The target was a DUF2642 domain-containing protein from Bacillaceae.

Target sequence: MTYSFLEEETIYNAMETNSSVSFYVFDHLALGETIITGKTIFIDYNNKHFRLVKDTTEEILYLPFSMISKITK

Starting antibody Fv, with heavy (HC) and light (LC) chains each numbered sequentially: VH: QVQLQQPGAELVKPGASVKLSCKASGYTFTNLFMHWVKQRPGRGLEWIGRIYLARGTAKYNEKFKSKATLTVDKPSSTAYMQLSSLTSEDSAVYYCARDGEGPFIGPAYWGQGTTVTVSS VL: QAVVTQESALTTSPGETVTLTCRSSTGAITYYSYANWVQEKPDHLFTGLIGGTSTRAPGVPARFSGSLIGNKAALTITGAQTEDEAIYFCALQSKGVVVFGGGTKLTVL

Folding the sequences together gives this model.
Amino acid sequence: MTYSFLEEETIYNAMETNSSVSFYVFDHLALGETIITGKTIFIDYNNKHFRLVKDTTEEILYLPFSMISKITK
Amino acid sequence: QVQLQQPGAELVKPGASVKLSCKASGYTFTNLFMHWVKQRPGRGLEWIGRIYLARGTAKYNEKFKSKATLTVDKPSSTAYMQLSSLTSEDSAVYYCARDGEGPFIGPAYWGQGTTVTVSS
Amino acid sequence: QAVVTQESALTTSPGETVTLTCRSSTGAITYYSYANWVQEKPDHLFTGLIGGTSTRAPGVPARFSGSLIGNKAALTITGAQTEDEAIYFCALQSKGVVVFGGGTKLTVL
């Protein structure tokens, strides 16, 4: 799974505009890809993670960039 | 050093409202959440809700949606919880607790609590 | 709404290793449950110990560690001290709601 600067910039821009985006996430616990839609509220560049609030449940998630395979608007 | 200052006690009458404060020091209001928690003797802890300090948007436990209203005042670094239509069931200690940073998800820094007593 | 279950009481001795557990009625606890552990000492003194399942808060002694064990979240105190006598609450995130367990009273004799 390849992480890119383009994905970081997309997450940053969505955060700056308070926009919901859809993340294709490989979930190790489910051993499969899931789609999580939400708003990014913080980017932790030092740990290569970001905090996301899910649109549906308002759960707070702390996800590594490396789990993200695709981002759609 | 994160510190959360709460008033020690509030004595209020049934049917009234009270607005509890939680003044923060040692950080700026950014990507942080403030939680509010109720503790009654012998009944453990109940999560009331949280508020995203940067935008003032709140999520509530359904049990408390008609009872509690969470707000923030960013210039004073103070979070507020208003409790309405008070009854004896609302007598409790109420805490604010700030979420942790980075990988620390969940309440990290706790106020000392405000004891609310509802009496006729 | 999920029910979060903890041991009601545990007794240990100074120097021993003790593990407190936290279970959800709705199934196995996952990384995304983001287990949180809070210590309550007398006069309502609450201290956050562990968040995000395994991350210690700044200033928390290294003897406190958090993990997932089987279907449960766990708080392990390696080399318990008399000052660790307290009530320990776990909390889990479930569908945007935080649910606290009933607390474990830890006695250190």
């Amino acid at each position: 799974m390849t992480y890119s600067f383009l994905e970081e910039e997309t997450i940053y821009n969505a955060m700056e505009t308070n926009s919901s985006v859809s993340f294709y996430v490989f979930d190790h616990l489910a051993l499969g890809e899931t789609i999580i839609t939400g708003k990014t509220i913080f980017i932790d560049y030092n740990n290569k993670h970001f905090r996301l609030v899910k649109d549906t449940t308002e759960e707070i998630l702390y996800l590594p960039f490396s789990m993200i395979s695709k981002i759609t608007k | 050093q994160v510190q959360l200052q709460q008033p020690g006690a509030e004595l209020v009458k049934p049917g009234a409202s009270v607005k509890l404060s939680c003044k923060a020091s040692g950080y700026t209001f950014t990507n942080l959440f403030m939680h509010w928690v109720k503790q009654r003797p012998g009944r453990g802890l109940e999560w009331i809700g949280r508020i995203y300090l940067a935008r003032g948007t709140a999520k509530y436990n359904e049990k408390f949606k008609s009872k509690a209203t969470l707000t923030v005042d960013k210039p004073s670094s103070t979070a507020y919880m208003q409790l309405s239509s008070l009854t004896s069931e609302d007598s409790a200690v109420y805490y604010c607790a700030r979420d942790g940073e980075g990988p620390f998800i969940g309440p990290a820094y706790w106020g000392q609590g405000t004891t609310v007593t509802v009496s006729s | 709404q999920a029910v979060v279950t903890q041991e009601s009481a545990l007794t240990t001795s100074p120097g021993e290793t003790v593990t407190l557990t936290c279970r959800s009625s709705t199934g196995a606890i996952t990384y995304y449950s983001y287990a949180n552990w809070v210590q309550e000492k007398p006069d309502h003194l609450f201290t956050g110990l562990i968040g995000g399942t395994s991350t210690r808060a700044p200033g928390v002694p290294a003897r406190f560690s958090g993990s997932l064990i089987g279907n449960k979240a766990a708080l392990t105190i390696t080399g318990a001290q008399t000052e660790d006598e307290a009530i320990y609450f776990c909390a889990l995130q479930s569908k945007g709601v935080v649910v606290f367990g009933g607390g474990t009273k830890l006695t250190v004799l």

Everything said here about structures and binding comes from computational prediction, not measurement.

The first mutant carried arginine in place of HC Gly100, leucine in place of HC Ile105 and lysine in place of LC Tyr34. It underperformed in silico and was dropped. In CDR-H3, the Gly100 backbone had hydrogen-bonded to target Arg51, and Ile105 had packed against target Arg51 and Tyr62. In CDR-L1, Tyr34 had touched target Leu61 and Tyr62 and hydrogen-bonded to the latter's backbone. No reliable pose emerged. Added positive charge near Arg51 may have been unfavorable, but no substitution could be blamed individually.

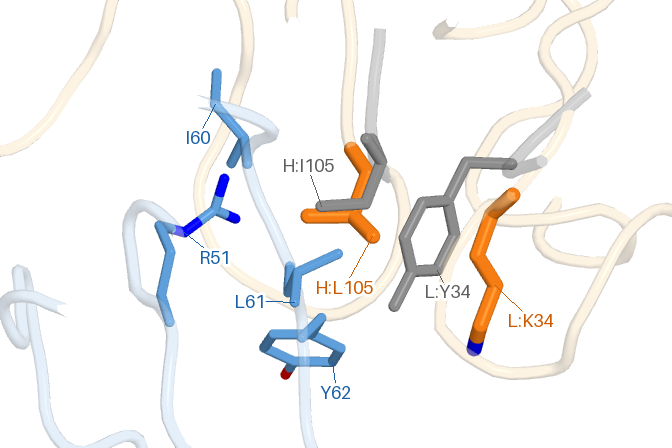
HC Ile105Leu and LC Tyr34Lys are shown near target Arg51, Leu61 and Tyr62, with old side chains gray, new ones orange and target residues blue. These views use one predicted model apiece and draw its polar contacts as dashes; some don't hold up in repeat predictions, and the text doesn't count them.

With asparagine in place of HC Arg50, lysine in place of HC Ile105 and valine in place of LC Thr30, the modelled interface deteriorated sharply, and the parent sequence was kept. Arg50 in CDR-H2 had reached the backbone of target Glu58 and lain against Ile60, while Thr30 had touched target Leu29. The mutant's placement was uncertain. Asparagine probably lacked the reach of arginine, and lysine may have been repelled by target Arg51.

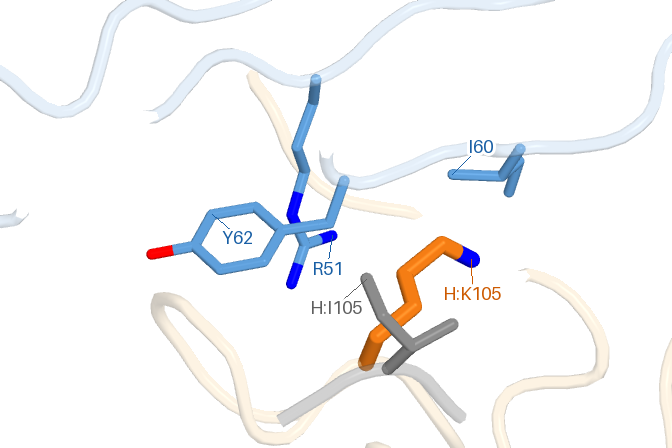
HC Ile105Lys is overlaid on the parent pose beside target Arg51, Ile60 and Tyr62.

Glycines in place of HC Asp99 and Pro103, with leucine in place of HC Ile105, were predicted to be highly damaging and were discarded. Asp99 had formed a salt bridge with target Arg51, and Pro103, like Ile105, had rested on target Tyr62. The model could not confidently dock this mutant. The glycines removed a charge partner and a packing surface, and may also have loosened CDR-H3.

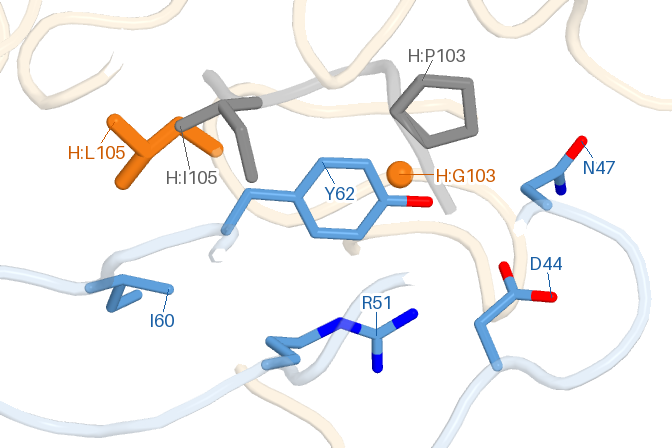
HC Pro103Gly and Ile105Leu appear with target Arg51, Ile60 and Tyr62.

Glutamate in place of HC Phe104 was predicted to destabilize the complex, so phenylalanine stayed. Phe104 had bonded to target Arg51 through its backbone, which glutamate could in principle also do, yet no dependable pose was found. The contacts did not explain this, although the ring may have supported the loop's shape.

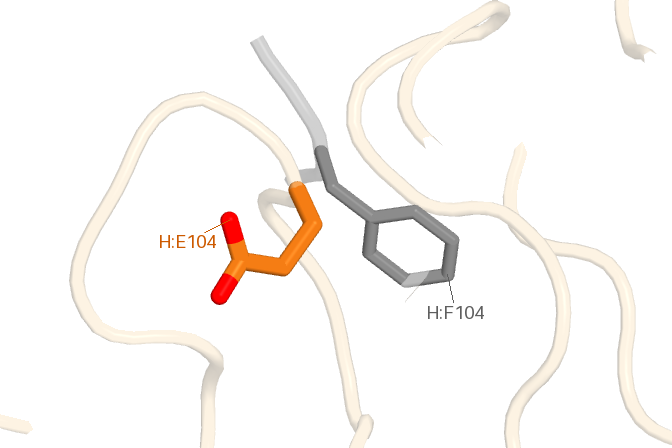
HC Phe104Glu is shown with no target residue close enough to be drawn.

Methionine in place of HC Pro103 underperformed badly in silico and was rejected. Proline had packed against target Tyr62, whereas the mutant had no well-defined position on the target. Hydrophobicity alone was evidently insufficient, and a long, flexible side chain perhaps fitted this site poorly.

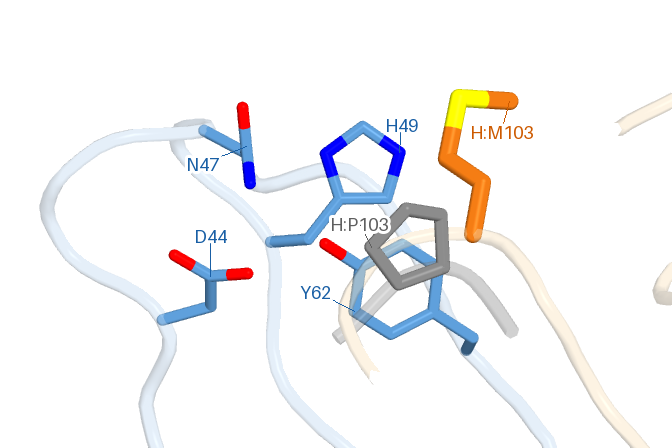
HC Pro103Met is drawn among target Asp44, Asn47, His49 and Tyr62.

The next mutant had phenylalanine in place of HC Gly102. The modelled interface deteriorated severely, and glycine was retained. The Gly102 backbone had been hydrogen-bonded to target Arg51, but the new complex could not be modelled with confidence. Glycine permits close approach and unusual backbone angles, and a bulky ring may have prevented either.

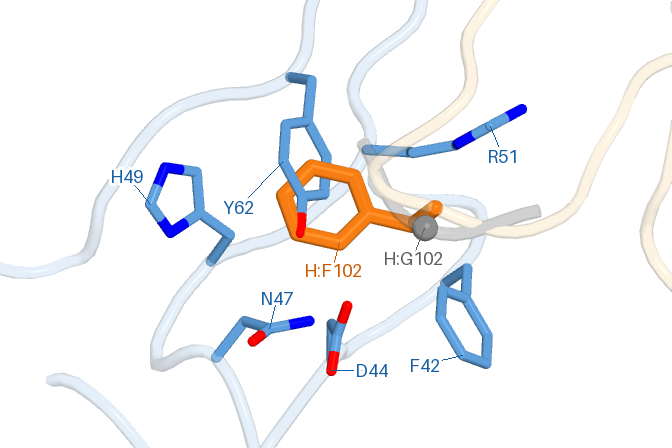
HC Gly102Phe is superimposed on the parent pose near target Phe42, Asp44, Arg51 and Tyr62.

Isoleucine in place of HC Phe33, tryptophan in place of HC Gly100 and glutamine in place of HC Gly102 were together predicted to be very damaging, and none was kept. Phe33 in CDR-H1 had covered target Ile41 and Ile60, and both glycines had presented their backbones to target Arg51. No trustworthy pose remained. Crowding around Arg51 would fit the earlier glycine substitutions, though losing the Phe33 ring could also have contributed.

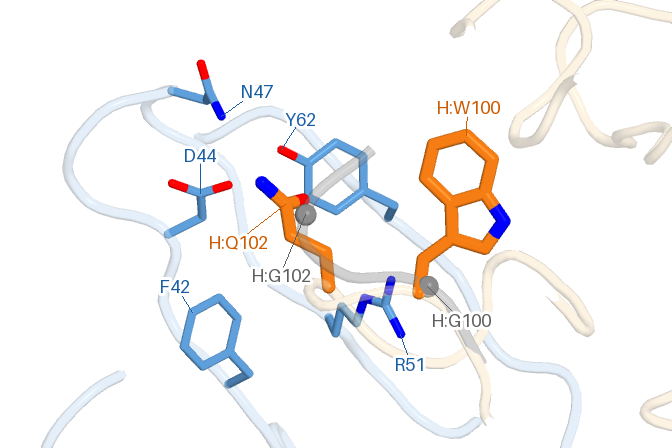
HC Gly102Gln and Gly100Trp are laid onto the parent pose near target Phe42, Arg51 and Tyr62.

Tryptophan in place of LC Tyr34 underperformed in silico, leaving the parent sequence unchanged. Tyrosine had combined ring packing on target Leu61 and Tyr62 with a hydrogen bond to the Tyr62 backbone. Tryptophan gave no reliable pose, possibly because, like lysine earlier, it could not put a polar group where the hydroxyl had been.

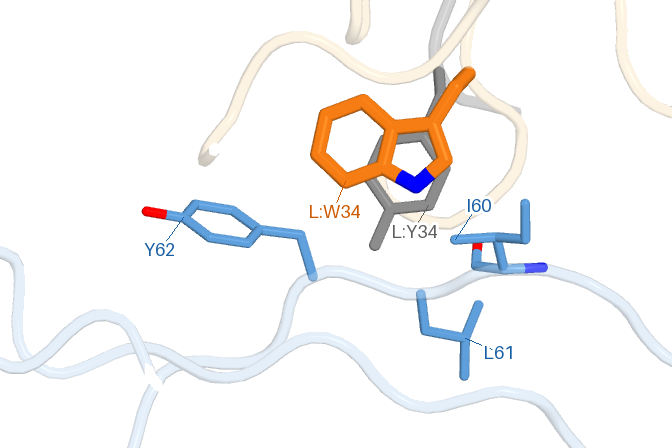
LC Tyr34Trp is shown beside target Ile60, Leu61 and Tyr62.

Tryptophan in place of HC Tyr52, paired with valine in place of HC Pro103, was predicted to be advantageous, and this mutant became the parent sequence. Trp52 in CDR-H2 still packed on target Ile41, and Val103 still met target Tyr62. HC Asn31 now touched Ile41 too, and HC Ile105 gained target Ile60 and Leu61, although both it and LC Tyr34 stopped packing on Tyr62. The larger ring may have suited the hydrophobic surface, and valine, unlike methionine, is compact. Their separate effects were not resolved.

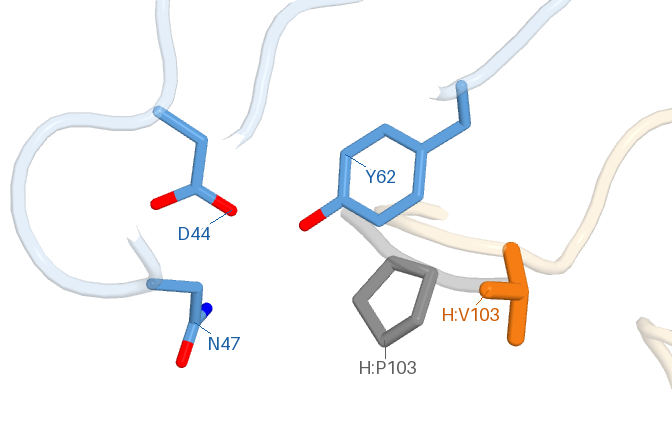
HC Pro103Val appears with target Asp44, Asn47 and Tyr62.

Tyrosine in place of HC Trp52, serine in place of LC Tyr31 and glycine in place of LC Lys95 were predicted to destabilize the complex greatly and were set aside. Trp52 had packed on target Ile41, the Lys95 backbone in CDR-L3 had bonded to target Glu59, and Tyr31 in CDR-L1 had made no persistent target contact. The mutant's pose was uncertain, and this comparison alone could not assign the cause.

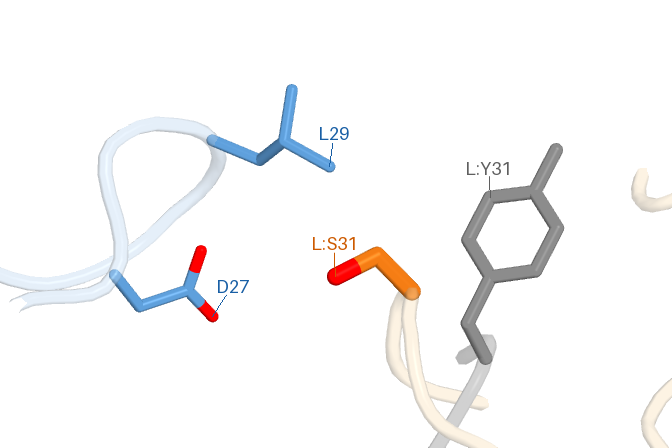
LC Tyr31Ser is overlaid on the parent pose near target Asp27 and Leu29.

With histidine in place of HC Phe33, the modelled interface deteriorated, and the parent sequence stood. Phenylalanine had spanned target Ile41, Val53 and Ile60, but histidine reached only Ile60. LC Tyr34 regained its packing on target Tyr62. In this pose, the smaller, more polar ring apparently gave up hydrophobic contact without earning a hydrogen bond in return.

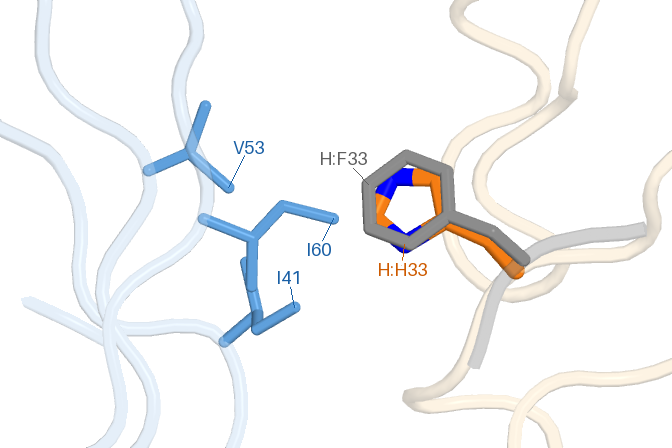
HC Phe33His is drawn against target Ile41, Val53 and Ile60.

Glycine in place of LC Lys95 was predicted to be tolerated, with essentially no change, and was not carried forward. The hydrogen bond to target Glu59 survived. It came from the binder's backbone, which likely explained why the side chain was dispensable.

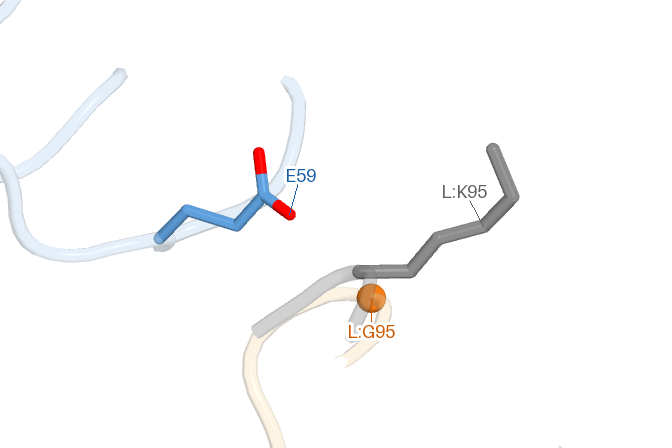
LC Lys95Gly is shown next to target Glu59.

Serine in place of LC Tyr31, now on its own, was predicted to be severely damaging and was rejected. Tyr31 had lacked a stable target contact, so the contacts did not account for the loss of a credible pose. The ring may have helped organize CDR-L1. This substitution could by itself have explained the earlier result for the mutant that combined it with HC Tyr52 and LC Gly95.

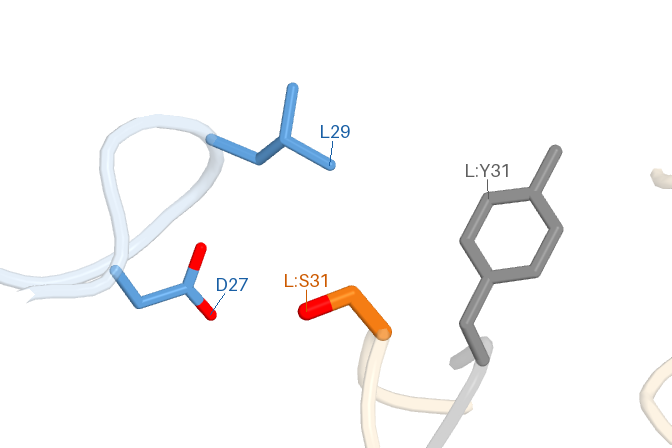
LC Tyr31Ser is superimposed on the parent pose with target Asp27 and Leu29.

Serine in place of HC Arg55 underperformed by a wide margin in silico, so arginine remained. This CDR-H2 residue had lain against target Asn18, and without it the antibody could not be placed reliably. That modest contact hardly explained so large an effect, but arginine's length or charge may have mattered against this acidic target.

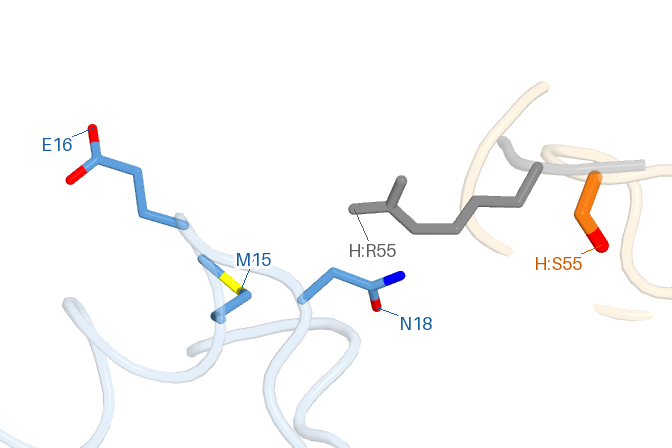
HC Arg55Ser appears near target Met15, Glu16 and Asn18.

Histidine in place of HC Phe33, proline in place of HC Val103 and phenylalanine in place of LC Tyr32 together outperformed the parent sequence in silico and were all adopted. The pose shifted. His33 gave up target Ile41 and Val53, but hydrogen-bonded to the Glu58 backbone and packed on Glu59 and Ile60. The restored Pro103 kept the contact with target Tyr62. In CDR-L1, Phe32 lost tyrosine's hydrogen bond to target Asp27, yet still touched that residue and now packed on Ile36, Leu61 and Leu63, a patch suited to a nonpolar ring.

CDR-H2 also changed partners. HC Arg50 left target Glu58 and Ile60 for the Thr57 backbone, and HC Trp52 moved from target Ile41 to Val53 and Glu58. Histidine had been unfavorable alone, so its value probably depended on the new pose, though no single substitution could be credited.

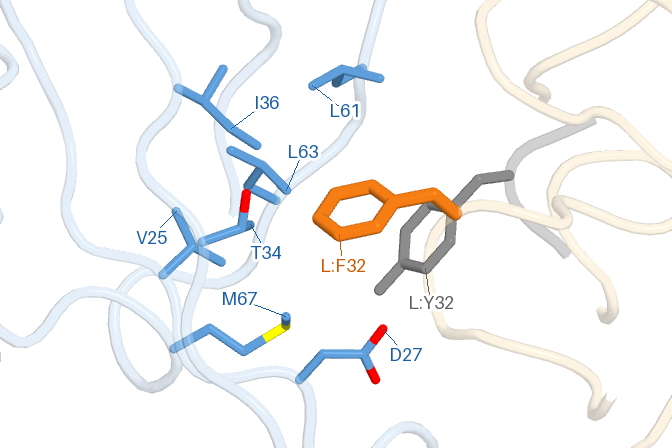
LC Tyr32Phe is shown among target Asp27, Thr34, Ile36, Leu61 and Leu63.

Glycine in place of LC Lys95 was then tried on this new background. It was predicted to stabilize the complex and joined the parent sequence. Both residues only grazed target Glu59, so the contacts left the gain unexplained. Glycine may have let CDR-L3 adjust to the shifted pose, a freedom that had offered no benefit before.

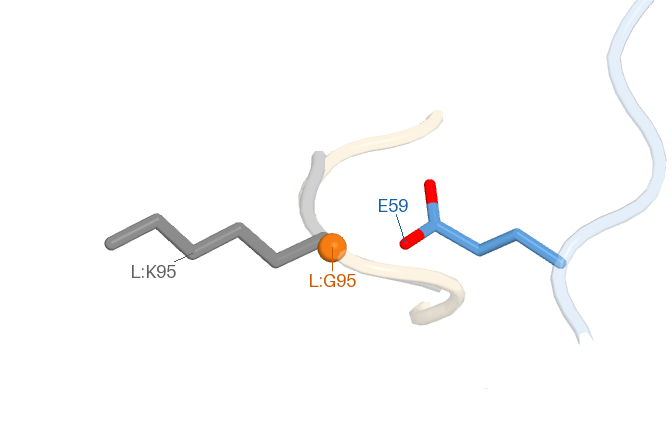
LC Lys95Gly is drawn beside target Glu59.

Phenylalanines in place of HC His33 and LC Tyr34 were predicted to be strongly damaging and were not retained. His33 had hydrogen-bonded to the backbone of target Glu58 and Tyr34 to that of Tyr62, while their rings packed on Ile60 and Leu61, respectively. No convincing pose was obtained. Phenylalanine can form neither side-chain bond, suggesting that at least one was important here.

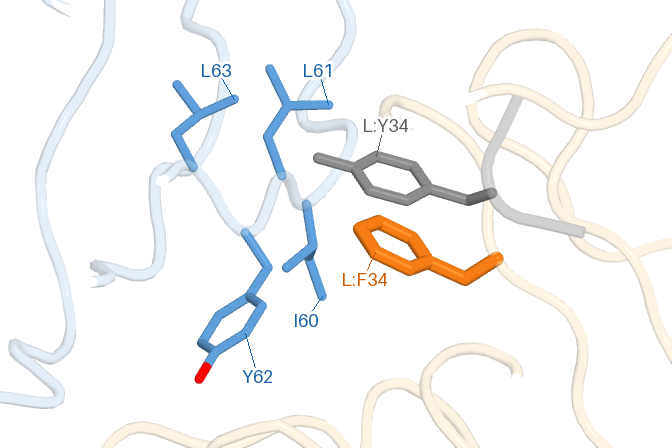
LC Tyr34Phe appears with target Ile60, Leu61, Tyr62 and Leu63.

Histidine in place of HC Glu101 underperformed in silico and was dropped. Each residue made only marginal contact with target Arg51, but elsewhere HC Arg55 lost its salt bridge with target Glu58. Removing a negative charge near Arg51 may have weakened their attraction, although the link to the distant salt bridge was unclear.

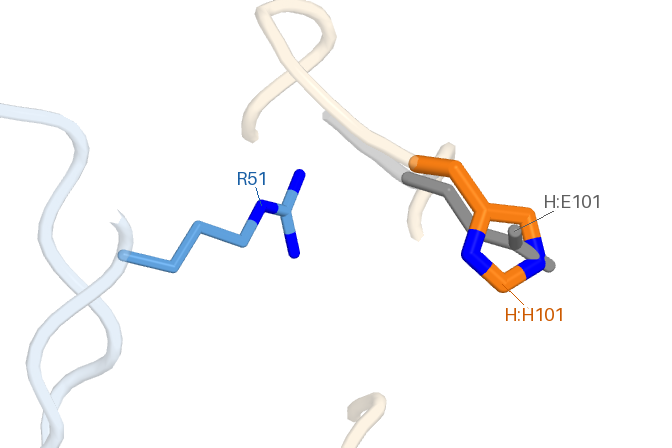
HC Glu101His is shown near target Arg51.

The best design overall carried HC His33 and Trp52 with LC Phe32 and Gly95. It greatly outperformed the starting antibody in silico, and its interface was predicted with confidence.

Final sequence: VH: QVQLQQPGAELVKPGASVKLSCKASGYTFTNLHMHWVKQRPGRGLEWIGRIWLARGTAKYNEKFKSKATLTVDKPSSTAYMQLSSLTSEDSAVYYCARDGEGPFIGPAYWGQGTTVTVSS VL: QAVVTQESALTTSPGETVTLTCRSSTGAITYFSYANWVQEKPDHLFTGLIGGTSTRAPGVPARFSGSLIGNKAALTITGAQTEDEAIYFCALQSGGVVVFGGGTKLTVL

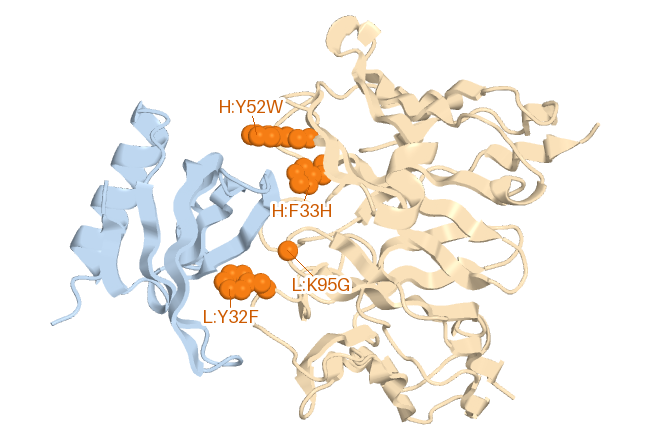
The whole final complex is shown with the target pale blue, the binder pale orange and side chains that differ from the start as orange spheres.

Taken together, the predictions favored a binder that combined hydrophobic packing with hydrogen bonds along the target backbone from Thr57 to Tyr62. Target Glu58 was best served by positive and polar partners, with salt bridges from HC Arg50 and Arg55 and hydrogen bonds from HC Thr57 and His33, while HC Trp52 packed against it and Val53. Target Arg51 was met by the backbones of HC Gly100, Gly102 and Phe104, with acidic Glu101 nearby. Target Ile60 to Tyr62 suited hydrophobic HC Ile105, and Tyr62 a compact proline or valine at HC 103.

On the light chain, the models favored nonpolar Phe32 against target Ile36, Leu61 and Leu63, a tyrosine at 34 able to bond to the target Tyr62 backbone, and glycine at 95 beside Gly96, whose backbone bonded to target Glu59. LC Tyr31 also merited keeping, and in the final pose it bonded to target Asp27 and Tyr62 and packed on Leu63, Pro64 and Met67. The predictions argued against bulk at the CDR-H3 glycines, added positive charge near target Arg51, and trimming HC Arg55 or LC Tyr31 to serine. They also cautioned against judging a substitution on one background alone, since HC His33 and LC Gly95 were favored only in the shifted pose.